# Reading an antibody interface, change by change

The target is a GIY-YIG nuclease family protein from a Rhodospirillales bacterium, possibly just one domain: MLNIPRSGQKIFEVAIYNSDVQDLASRHRQHPGFDERWSRPQMRNVVARTESEARDLIAQRFPPEKGFVIQKVCQGRF

The starting binder is an antibody Fv with heavy and light chains: VH: QVQLVQSGAEVKKPGSSVKVSCKASGYTYTPSLINWVRQAPGQGLEWMGWIRTDRDQKYYNPKFKGRVTITADKSTSTAYMELSSLRSEDTAVYYCARTRIMMGMRYWGQGTTVTVSS VL: DIVMTQSPDSLAVSLGERATINCRSSQSLLYDNGDNYLEWYQQKPGQPPKLLIYKASKLASGVPDRFSGSGSGTDFTLTISSLQAEDVAVYYCFHNLRSPYTFGGGTKVEIK

Predicted starting complex, target first:
């Protein structure tokens, strides 16, 4: 269950995939660190005040230098 | 067989800039990071930044206060590091190093000595 | 920034004896996938660094098995089980969990 947002915070739904996992899969190779499920977008919820903050929080947890790509960010209804 | 060949030694005056090249040869199958690392005489290793050439992403160590620019030319398989506003303390050997996907900086250039003196 | 602290600064070990180098990070290097993004590098005078260990404990290709890495989270150890003459070098730990990356200060290993 997600934490209830504090005043001024929102829930963002973020679709994330790993382009390195995708590329290796297309070459019939396994990624040495990340599951093959990362070849397709995975959803994560993030509590933040703005979309920019949500993207920053995701980038800390899913660093772009390791191949992670934010496909889409949507503000959730709550 | 992957090889990284760097440009030759340089002597620079304070306040000027230096641009060091790092040419990759051999076969590479996967996206990789090119890191830049320097070492002042008698000192330890200092990481300067990386570039990911397949997505034109880069990151600079904030300790260089915006003096570092890292670029790449895919057509020549060459990465570049430019350090501006040179000071005497920038005298160092500058290395490029390629990270094999999730397996560390496996391939290192031979190093480029940059001497900053008046 | 994640600070990497090595100990000792220098170490003298008799040939054939065990050398132990410690590295501590100011934040955990353990990632969600179970890997620790901690590497060990060896550097001999006049040479570029050489990768020894990646993901805290995985031996790089071509590195003798007398080298081993252990630890998780914030505390890591490089062990040389039986020191050889060619192992005289400076050893650095390095993290690549997230940018900016940092090296430890180095540990000089000498023969006693």
């Amino acid at each position: 269950m997600l934490n209830i947002p504090r005043s001024g915070q929102k829930i963002f739904e973020v679709a994330i995939y790993n382009s390195d996992v995708q590329d290796l899969a297309s070459r019939h190779r396994q990624h040495p660190g990340f599951d093959e499920r990362w070849s397709r977008p995975q959803m994560r919820n993030v509590v933040a005040r703005t979309e920019s903050e949500a993207r920053d929080l995701i980038a800390q947890r899913f660093p772009p230098e390791k191949g992670f790509v934010i496909q889409k960010v949507c503000q959730g209804r709550f | 067989q992957v090889q990284l060949v760097q440009s030759g030694a340089e002597v620079k005056k304070p306040g000027s800039s230096v641009k060091v090249s790092c040419k990759a040869s051999g076969y590479t199958y996967t996206p990789s990071l090119i890191n830049w690392v320097r070492q002042a005489p008698g000192q330890g290793l200092e990481w300067m930044g990386w570039i990911r050439t397949d997505r034109d992403q880069k990151y600079y160590n904030p300790k260089f206060k915006g003096r570092v620019t890292i670029t790449a030319d895919k057509s020549t398989s060459t990465a570049y590091m430019e350090l501006s506003s040179l000071r005497s303390e920038d005298t160092a050997v500058y290395y490029c190093a390629r990270t094999r996907i999730m397996m560390g900086m496996r391939y290192w250039g031979q190093g480029t000595t940059v001497t900053v003196s008046s | 920034d994640i600070v990497m602290t090595q100990s000792p600064d220098s170490l003298a070990v008799s040939l054939g004896e065990r050398a132990t180098i410690n590295c501590r990070s100011s934040q955990s290097l353990l990632y969600d996938n179970g890997d620790n993004y901690l590497e060990w590098y060896q550097q001999k005078p006049g040479q570029p660094p050489k990768l020894l260990i990646y993901k805290a404990s995985k031996l790089a290709s071509g590195v003798p098995d007398r080298f081993s890495g252990s630890g998780s989270g914030t505390d890591f150890t490089l062990t040389i089980s039986s020191l050889q003459a060619e192992d005289v070098a400076v050893y650095y730990c390095f993290h690549n969990l997230r940018s900016p990356y940092t090296f430890g200060g180095g540990t000089k290993v000498e023969i006693k």

All structures and binding outcomes here are computed predictions, and none comes from an assay. Numbering is sequential along each chain. Binder residues are labelled heavy or light, and all others are the target's.

The site spans a helix bearing Asp20, a loop from His31 to Phe34, and a stretch from Arg61 to Lys66. Initially, the heavy chain meets Asp20, the light chain meets Arg61 and Lys66, and both contact Phe34 and Glu65. The starting binder is our first working design.

## Design 1

Q: We want a binder at least as good as the working design. Does heavy p.Thr28Glu / light p.Asp32Glu clear that bar?

A: Yes, it is predicted to surpass it, and becomes the working design. In CDR-L1, light Glu32 keeps the salt bridge to Arg61 and also packs against it, plausibly thanks to its extra methylene. Heavy position 28 has no steady contact either way, though its contribution is not isolated.

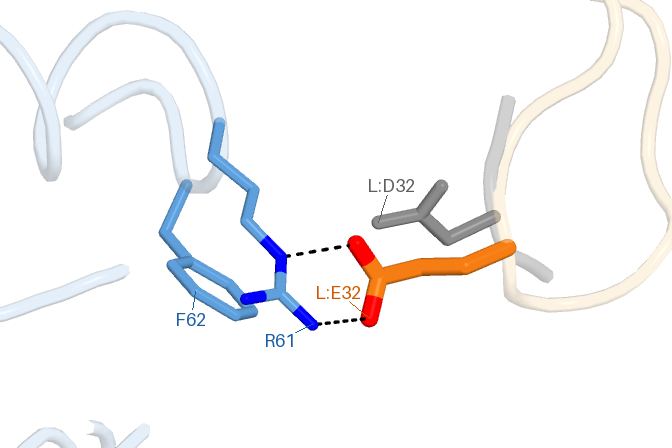
Light p.Asp32Glu beside Arg61 and Phe62, with the old side chain gray, the new one orange and target residues blue. In every panel, a dashed line is a polar contact in that particular model; the text follows the consensus of the predictions, so the two can differ.

## Design 2

Q: Would you expect heavy p.Thr30Ile / light p.Asn33Phe to loosen the hold?

A: Yes, the predicted hold loosens. Light Asn33 hydrogen-bonds to the Gly33 backbone and packs against Phe34. Phenylalanine extends the packing to Trp38 and Phe62 but cannot make that bond, which may be the greater loss. Heavy Ile30 only grazes Arg29. Both changes are dropped.

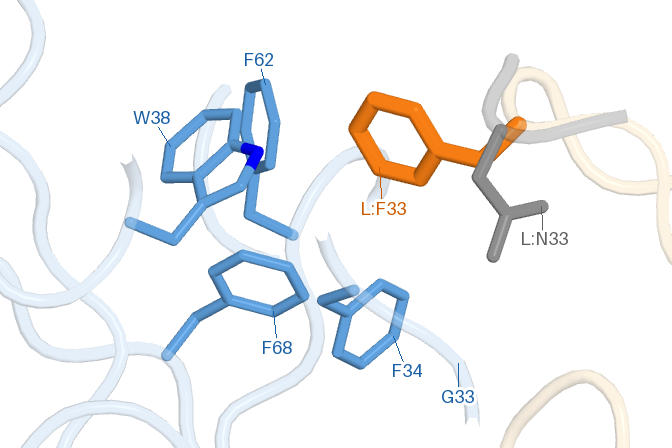
Light p.Asn33Phe with Gly33, Phe34, Trp38, Phe62 and Phe68.

## Design 3

Q: What is the binding outcome of heavy p.Gln57Leu / light p.Tyr37Trp / light p.Leu97Val?

A: A predicted improvement, and all three are carried forward. In CDR-H2, heavy Leu57 rests against Pro64, which glutamine only brushed. Light Trp37 keeps tyrosine's contact with Lys66 and reaches Phe34 too. Light Val97, like leucine, scarcely meets Pro63 and Lys66. Added nonpolar packing is a likely explanation, but no single change can claim it.

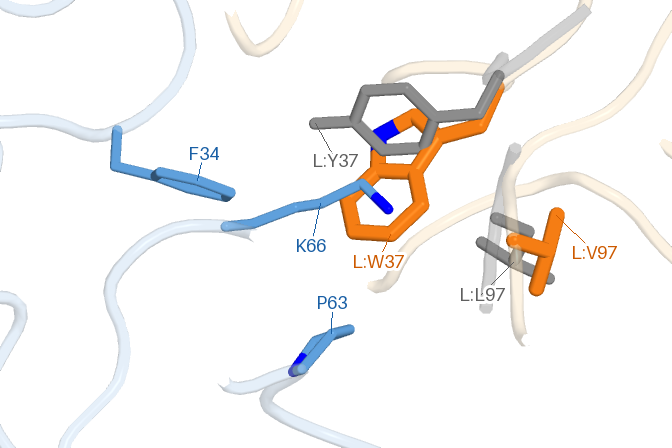
Light p.Tyr37Trp / p.Leu97Val near Phe34, Pro63 and Lys66.

## Design 4

Q: After heavy p.Leu33Met / heavy p.Arg52Leu / light p.Ser99Pro, does binding go down?

A: Yes, predicted binding falls, and the working design stays. Heavy Arg52 offers a salt bridge to Asp20 and a hydrogen bond to the Glu65 backbone, and leucine offers neither. Light Pro99 gives up serine's hydrogen bond to Glu65. Heavy Met33 and heavy Leu52 still pack on Glu65, but packing seems a poor substitute for polar partners.

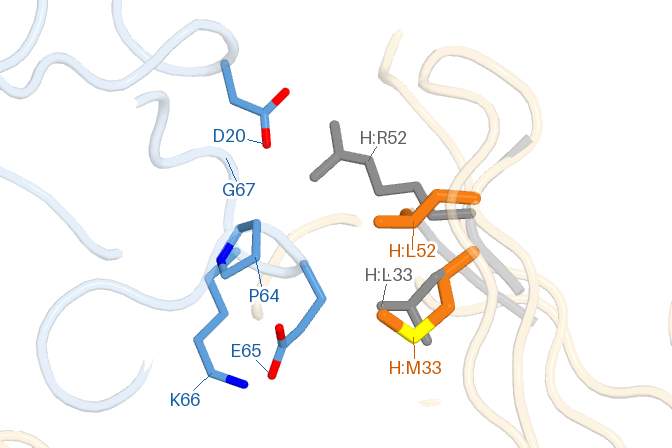
Heavy p.Arg52Leu / p.Leu33Met with Asp20 and Pro64 through Gly67.

## Design 5

Q: Does heavy p.Trp50Lys / light p.Ser99Tyr at least equal the working design?

A: No, it falls short in the prediction and is set aside. Heavy Lys50 trades tryptophan's packing on Glu65 for a salt bridge, while light Tyr99 trades a hydrogen bond for packing. Heavy Leu33 also loses Glu65. The shape of this glutamate's surroundings may matter more than an opposite charge.

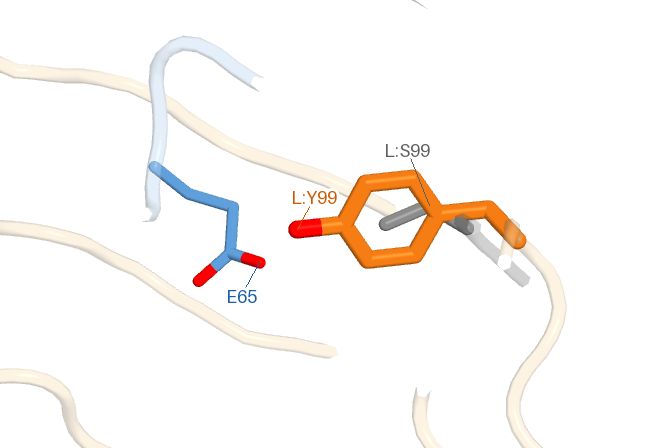
Light p.Ser99Tyr beside Glu65.

## Design 6

Q: Would heavy p.Tyr29Phe / light p.Tyr31Asp / light p.Trp37Tyr weaken the grip?

A: Yes, the modelled grip weakens greatly, so none is kept. Light Tyr31 packs on Phe34 and hydrogen-bonds to the Arg61 backbone, whereas aspartate hardly reaches Phe34. Light Tyr37 retains Lys66 but loses Phe34, and heavy position 29 shifts from Arg27 to Arg29. Withdrawing two rings from Phe34 probably hurts.

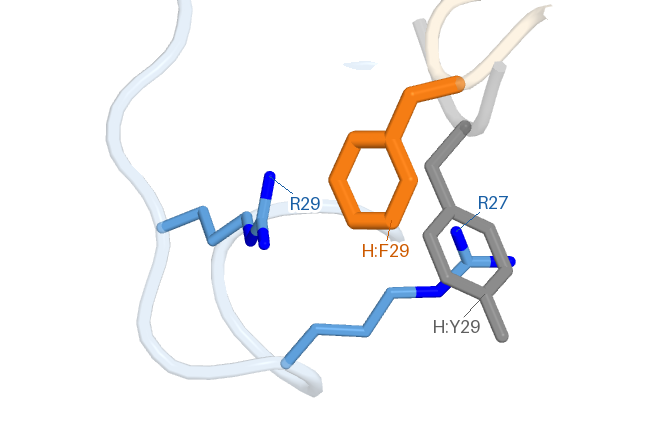
Heavy p.Tyr29Phe with Arg27 and Arg29.

## Design 7

Q: What comes of heavy p.Pro31Ser / light p.Ser99Glu?

A: A reduction in predicted binding, and both are discarded. In CDR-H1, heavy Pro31 lies against Asp20 and Leu24, while serine makes no steady contact. In CDR-L3, light Glu99 replaces a hydrogen bond to Glu65 with a nearby like charge. Lost packing or repulsion could each be responsible.

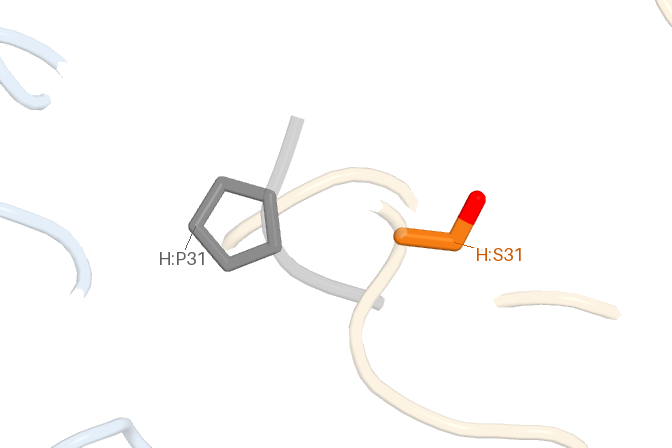
Heavy p.Pro31Ser, with the old binder overlaid on the new pose and no target residue close enough to draw.

## Design 8

Q: Does binding decline with heavy p.Arg55Glu / light p.Tyr31Lys / light p.Asn96Ser?

A: Yes, predicted binding drops sharply, and we keep the working design. No reliable pose emerges, so only the old contacts can guide us. Heavy Arg55 bonds to Ser19 and pairs with Asp20, where glutamate would presumably be repelled. Light position 31 loses the ring that meets Phe34. Light Asn96 bonds to Lys66 through its backbone, making that change harder to interpret.

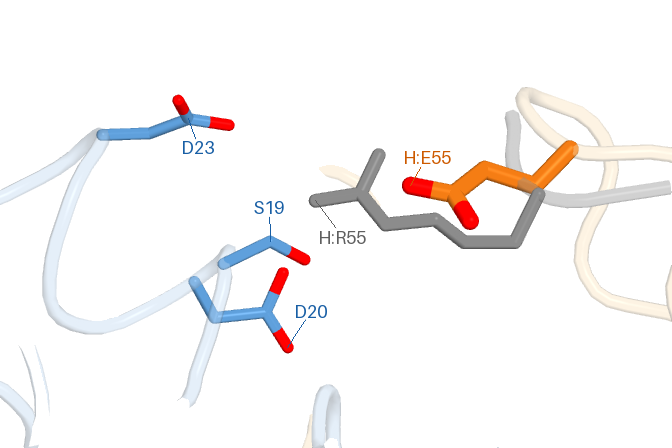
Heavy p.Arg55Glu overlaid on the earlier design's pose, near Ser19, Asp20 and Asp23.

## Design 9

Q: Does heavy p.Pro31Ile / heavy p.Met102Lys / light p.Asn33Thr meet the working design's standard?

A: No, it is predicted to fall far short and is dropped. In CDR-H3, heavy Met102 packs against Pro32, Gly33, Phe34 and Lys66. Lysine merely skims Pro32, perhaps because its charge suits this largely nonpolar surface poorly. Heavy Ile31 loses Leu24 and only grazes Asp20, while light Thr33 exchanges the Gly33 hydrogen bond for packing on Phe34.

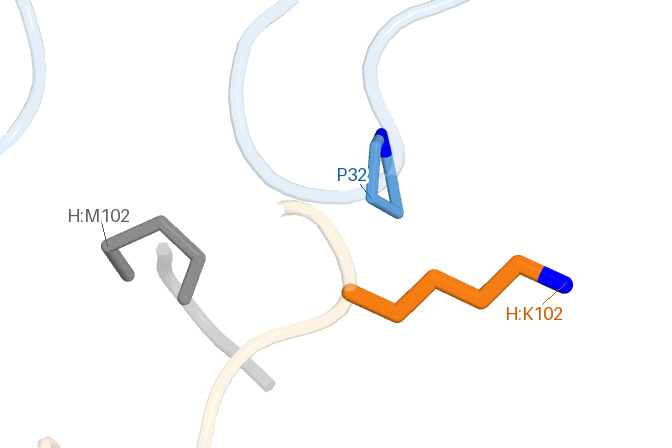
Heavy p.Met102Lys near Pro32, with the old binder overlaid on the new pose.

## Design 10

Q: Would you expect heavy p.Arg52Pro / light p.Lys55Ser to loosen the hold?

A: Yes, the computed hold is much looser, and neither is kept. Heavy Pro52 loses arginine's links to Asp20 and Glu65, and heavy Arg55 loses its Asp20 salt bridge too. In CDR-L2, light Ser55 lacks lysine's hydrogen bond to the Pro32 backbone. Both positions seem to need a long hydrogen-bond donor.

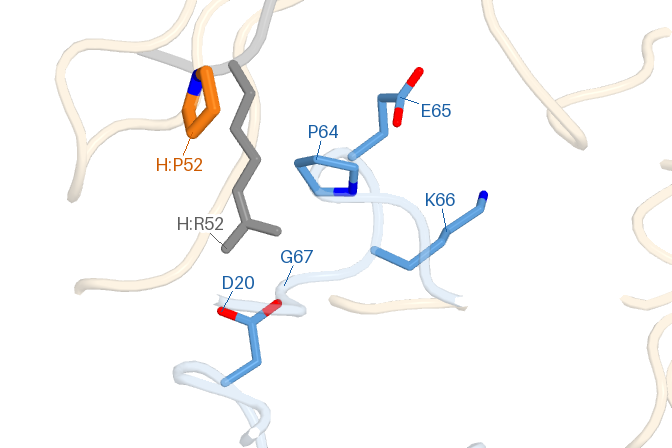
Heavy p.Arg52Pro with Asp20 and Pro64 through Gly67.

## Design 11

Q: What is the binding outcome of light p.Glu32Gln / p.Trp37Asp?

A: A large predicted reduction, leaving the working design in place. Light Gln32 gives up the Arg61 salt bridge for a backbone hydrogen bond and packing on Phe62. Light Asp37 gains a salt bridge to Lys66 but loses tryptophan's packing on Lys66 and Phe34. Lysine's long hydrocarbon stem may favor a ring over a small acid.

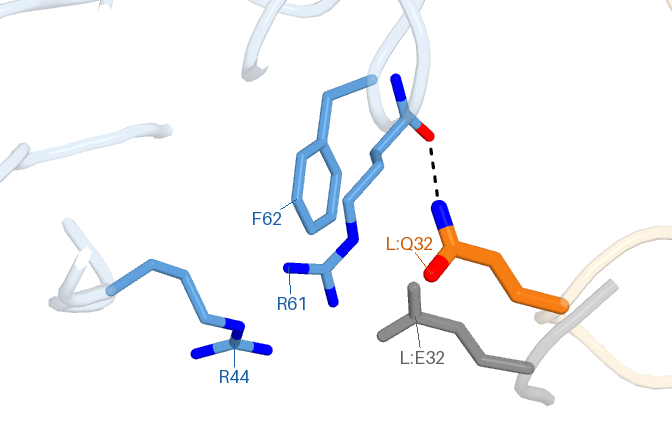
Light p.Glu32Gln with Arg44, Arg61 and Phe62.

## Design 12

Q: After heavy p.Pro31Asn / p.Trp50Arg / p.Arg55His, does binding go down?

A: Yes, steeply in the prediction, so all are discarded. Heavy Arg50 pairs with Glu65 but brings positive charge close to Lys66. Heavy His55 loses the Asp20 salt bridge and only brushes Ser19, while heavy Asn31 surrenders proline's packing. The new ion pair apparently cannot offset a weaker hold on the helix.

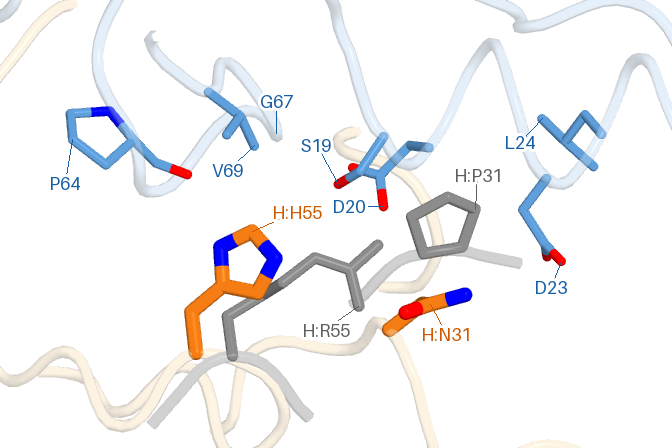
Heavy p.Arg55His / p.Pro31Asn with nearby residues including Ser19, Asp20, Asp23 and Leu24.

## Design 13

Q: Is heavy p.Tyr29Glu / p.Leu33Arg at least as good as the working design?

A: No, its predicted binding is far poorer, and it is set aside. Heavy Glu29 replaces packing on Arg27 with a backbone hydrogen bond, and pairs with Arg29. Heavy Arg33 stops packing on Glu65, bonding instead to its backbone and to Asp20. These gains may come at the neighbors' expense: heavy Arg52 loses its Glu65 backbone bond, and heavy Pro31 leaves Asp20 and Leu24.

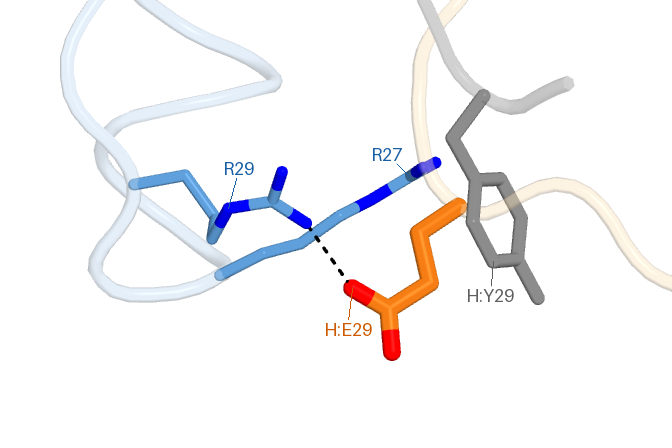
Heavy p.Tyr29Glu with Arg27 and Arg29.

## Design 14

Q: Would heavy p.Thr30Gln / heavy p.Met103Phe / light p.Trp37Phe weaken the grip?

A: No, the predicted grip is about the same, and the working design stays. Heavy Phe103 packs on Pro32 as methionine does, and heavy Gln30 loses only a faint touch on Arg29. Light Phe37 keeps Lys66 but loses Phe34, which light Asn33 picks up. Heavy Pro31 and heavy Arg55 both lose hold of Asp20, so the contacts do not fully explain the tie.

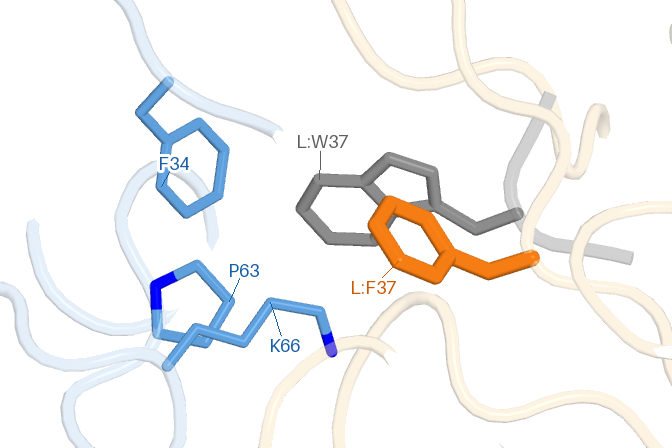
Light p.Trp37Phe with Phe34, Pro63 and Lys66.

## Design 15

Q: What does heavy p.Leu33Met / p.Met103Ile do to binding?

A: No meaningful shift is predicted, and neither is adopted. Heavy position 33 still packs on Glu65, and heavy position 103 on Pro32. Both seem to accept similar hydrophobic side chains, which suggests that the loss in design 4 came from its other changes.

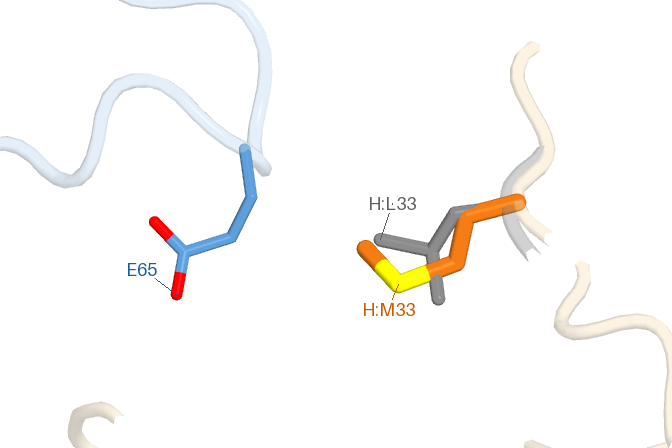
Heavy p.Leu33Met beside Glu65.

## Design 16

Q: Does binding decline with heavy p.Leu33Phe / p.Trp50Tyr?

A: Yes, modelled binding falls a long way, and both are dropped. The original side chains both pack on Glu65, but heavy Phe33 makes no steady contact and heavy Tyr50 barely reaches it. Heavy Pro31 also leaves the helix. Fit around Glu65 appears to depend on shape as well as hydrophobicity.

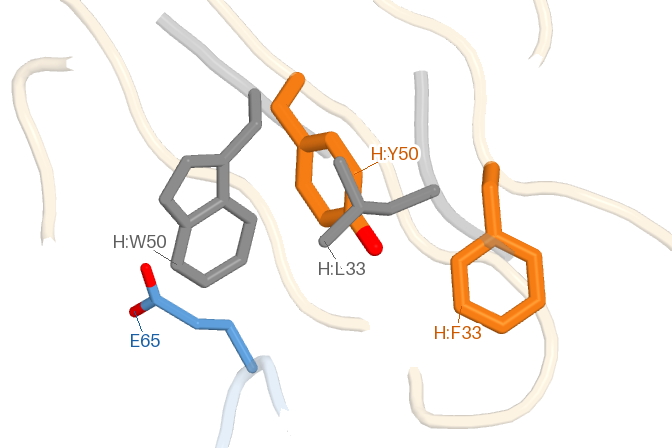
Heavy p.Trp50Tyr / p.Leu33Phe beside Glu65.

## Design 17

Q: Does heavy p.Thr30Ile / light p.Tyr31Trp match or beat the working design?

A: Yes, it is predicted to beat it, and both changes are kept. Light Trp31 preserves the Phe34 contact and Arg61 backbone bond while adding Trp38, Phe62 and Phe68. Light Glu32 switches its salt bridge from Arg61 to Arg44. Heavy Ile30 makes no steady contact, so the larger ring is the likelier cause, though it is not tested alone. Unlike design 2, this reaches the aromatic cluster while keeping the Gly33 hydrogen bond.

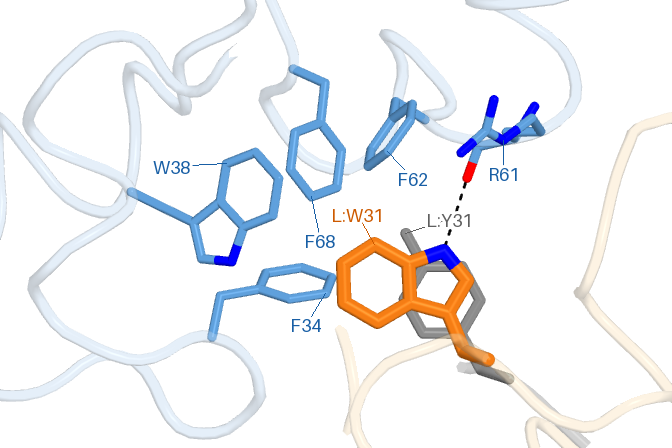
Light p.Tyr31Trp with Phe34, Trp38, Arg61, Phe62 and Phe68.

## What this target wants

Design 17 is the best overall, with a confidently modelled interface and far better predicted binding than the start: VH: QVQLVQSGAEVKKPGSSVKVSCKASGYEYIPSLINWVRQAPGQGLEWMGWIRTDRDLKYYNPKFKGRVTITADKSTSTAYMELSSLRSEDTAVYYCARTRIMMGMRYWGQGTTVTVSS VL: DIVMTQSPDSLAVSLGERATINCRSSQSLLWENGDNWLEWYQQKPGQPPKLLIYKASKLASGVPDRFSGSGSGTDFTLTISSLQAEDVAVYYCFHNVRSPYTFGGGTKVEIK

It carries heavy p.Thr28Glu / p.Thr30Ile / p.Gln57Leu and light p.Tyr31Trp / p.Asp32Glu / p.Tyr37Trp / p.Leu97Val.

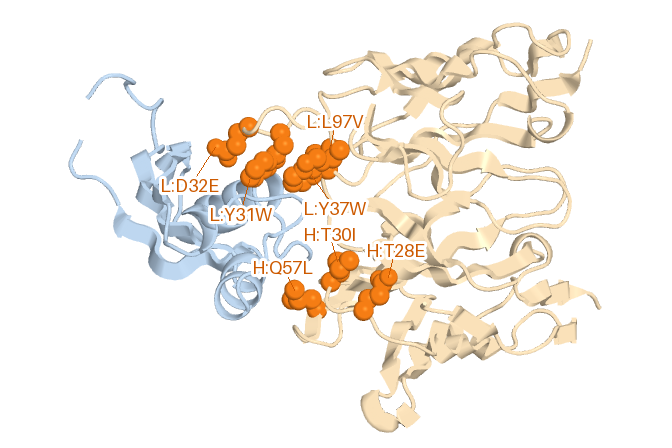
The final complex, with the target pale blue, the binder pale orange and side chains that differ from the start as orange spheres.

The predictions favor tryptophan at light 31 against the aromatic cluster around Phe34, and a ring at light 37 along Lys66. They favor nonpolar packing from heavy Pro31 near Leu24, heavy Leu57 on Pro64 and heavy Met102 across the Phe34 loop. Heavy 103 accepts several hydrophobic side chains.

Among polar contacts, they favor arginines at heavy 52 and 55 facing Asp20, glutamate at light 32 near Arg44 and Arg61, and backbone hydrogen bonds from light Asn33 to Gly33 and light Lys55 to Pro32. Glu65 appears best held by heavy Trp50 and leucine or methionine at heavy 33, with hydrogen bonds from light Ser99 and light Tyr101.

Because changes come in groups, these preferences are inferences. The predictions argue against placing acids beside Asp20 or Glu65, sacrificing those hydrogen bonds for bulk, and replacing a well-packed side chain with a charge, even one that makes a new salt bridge.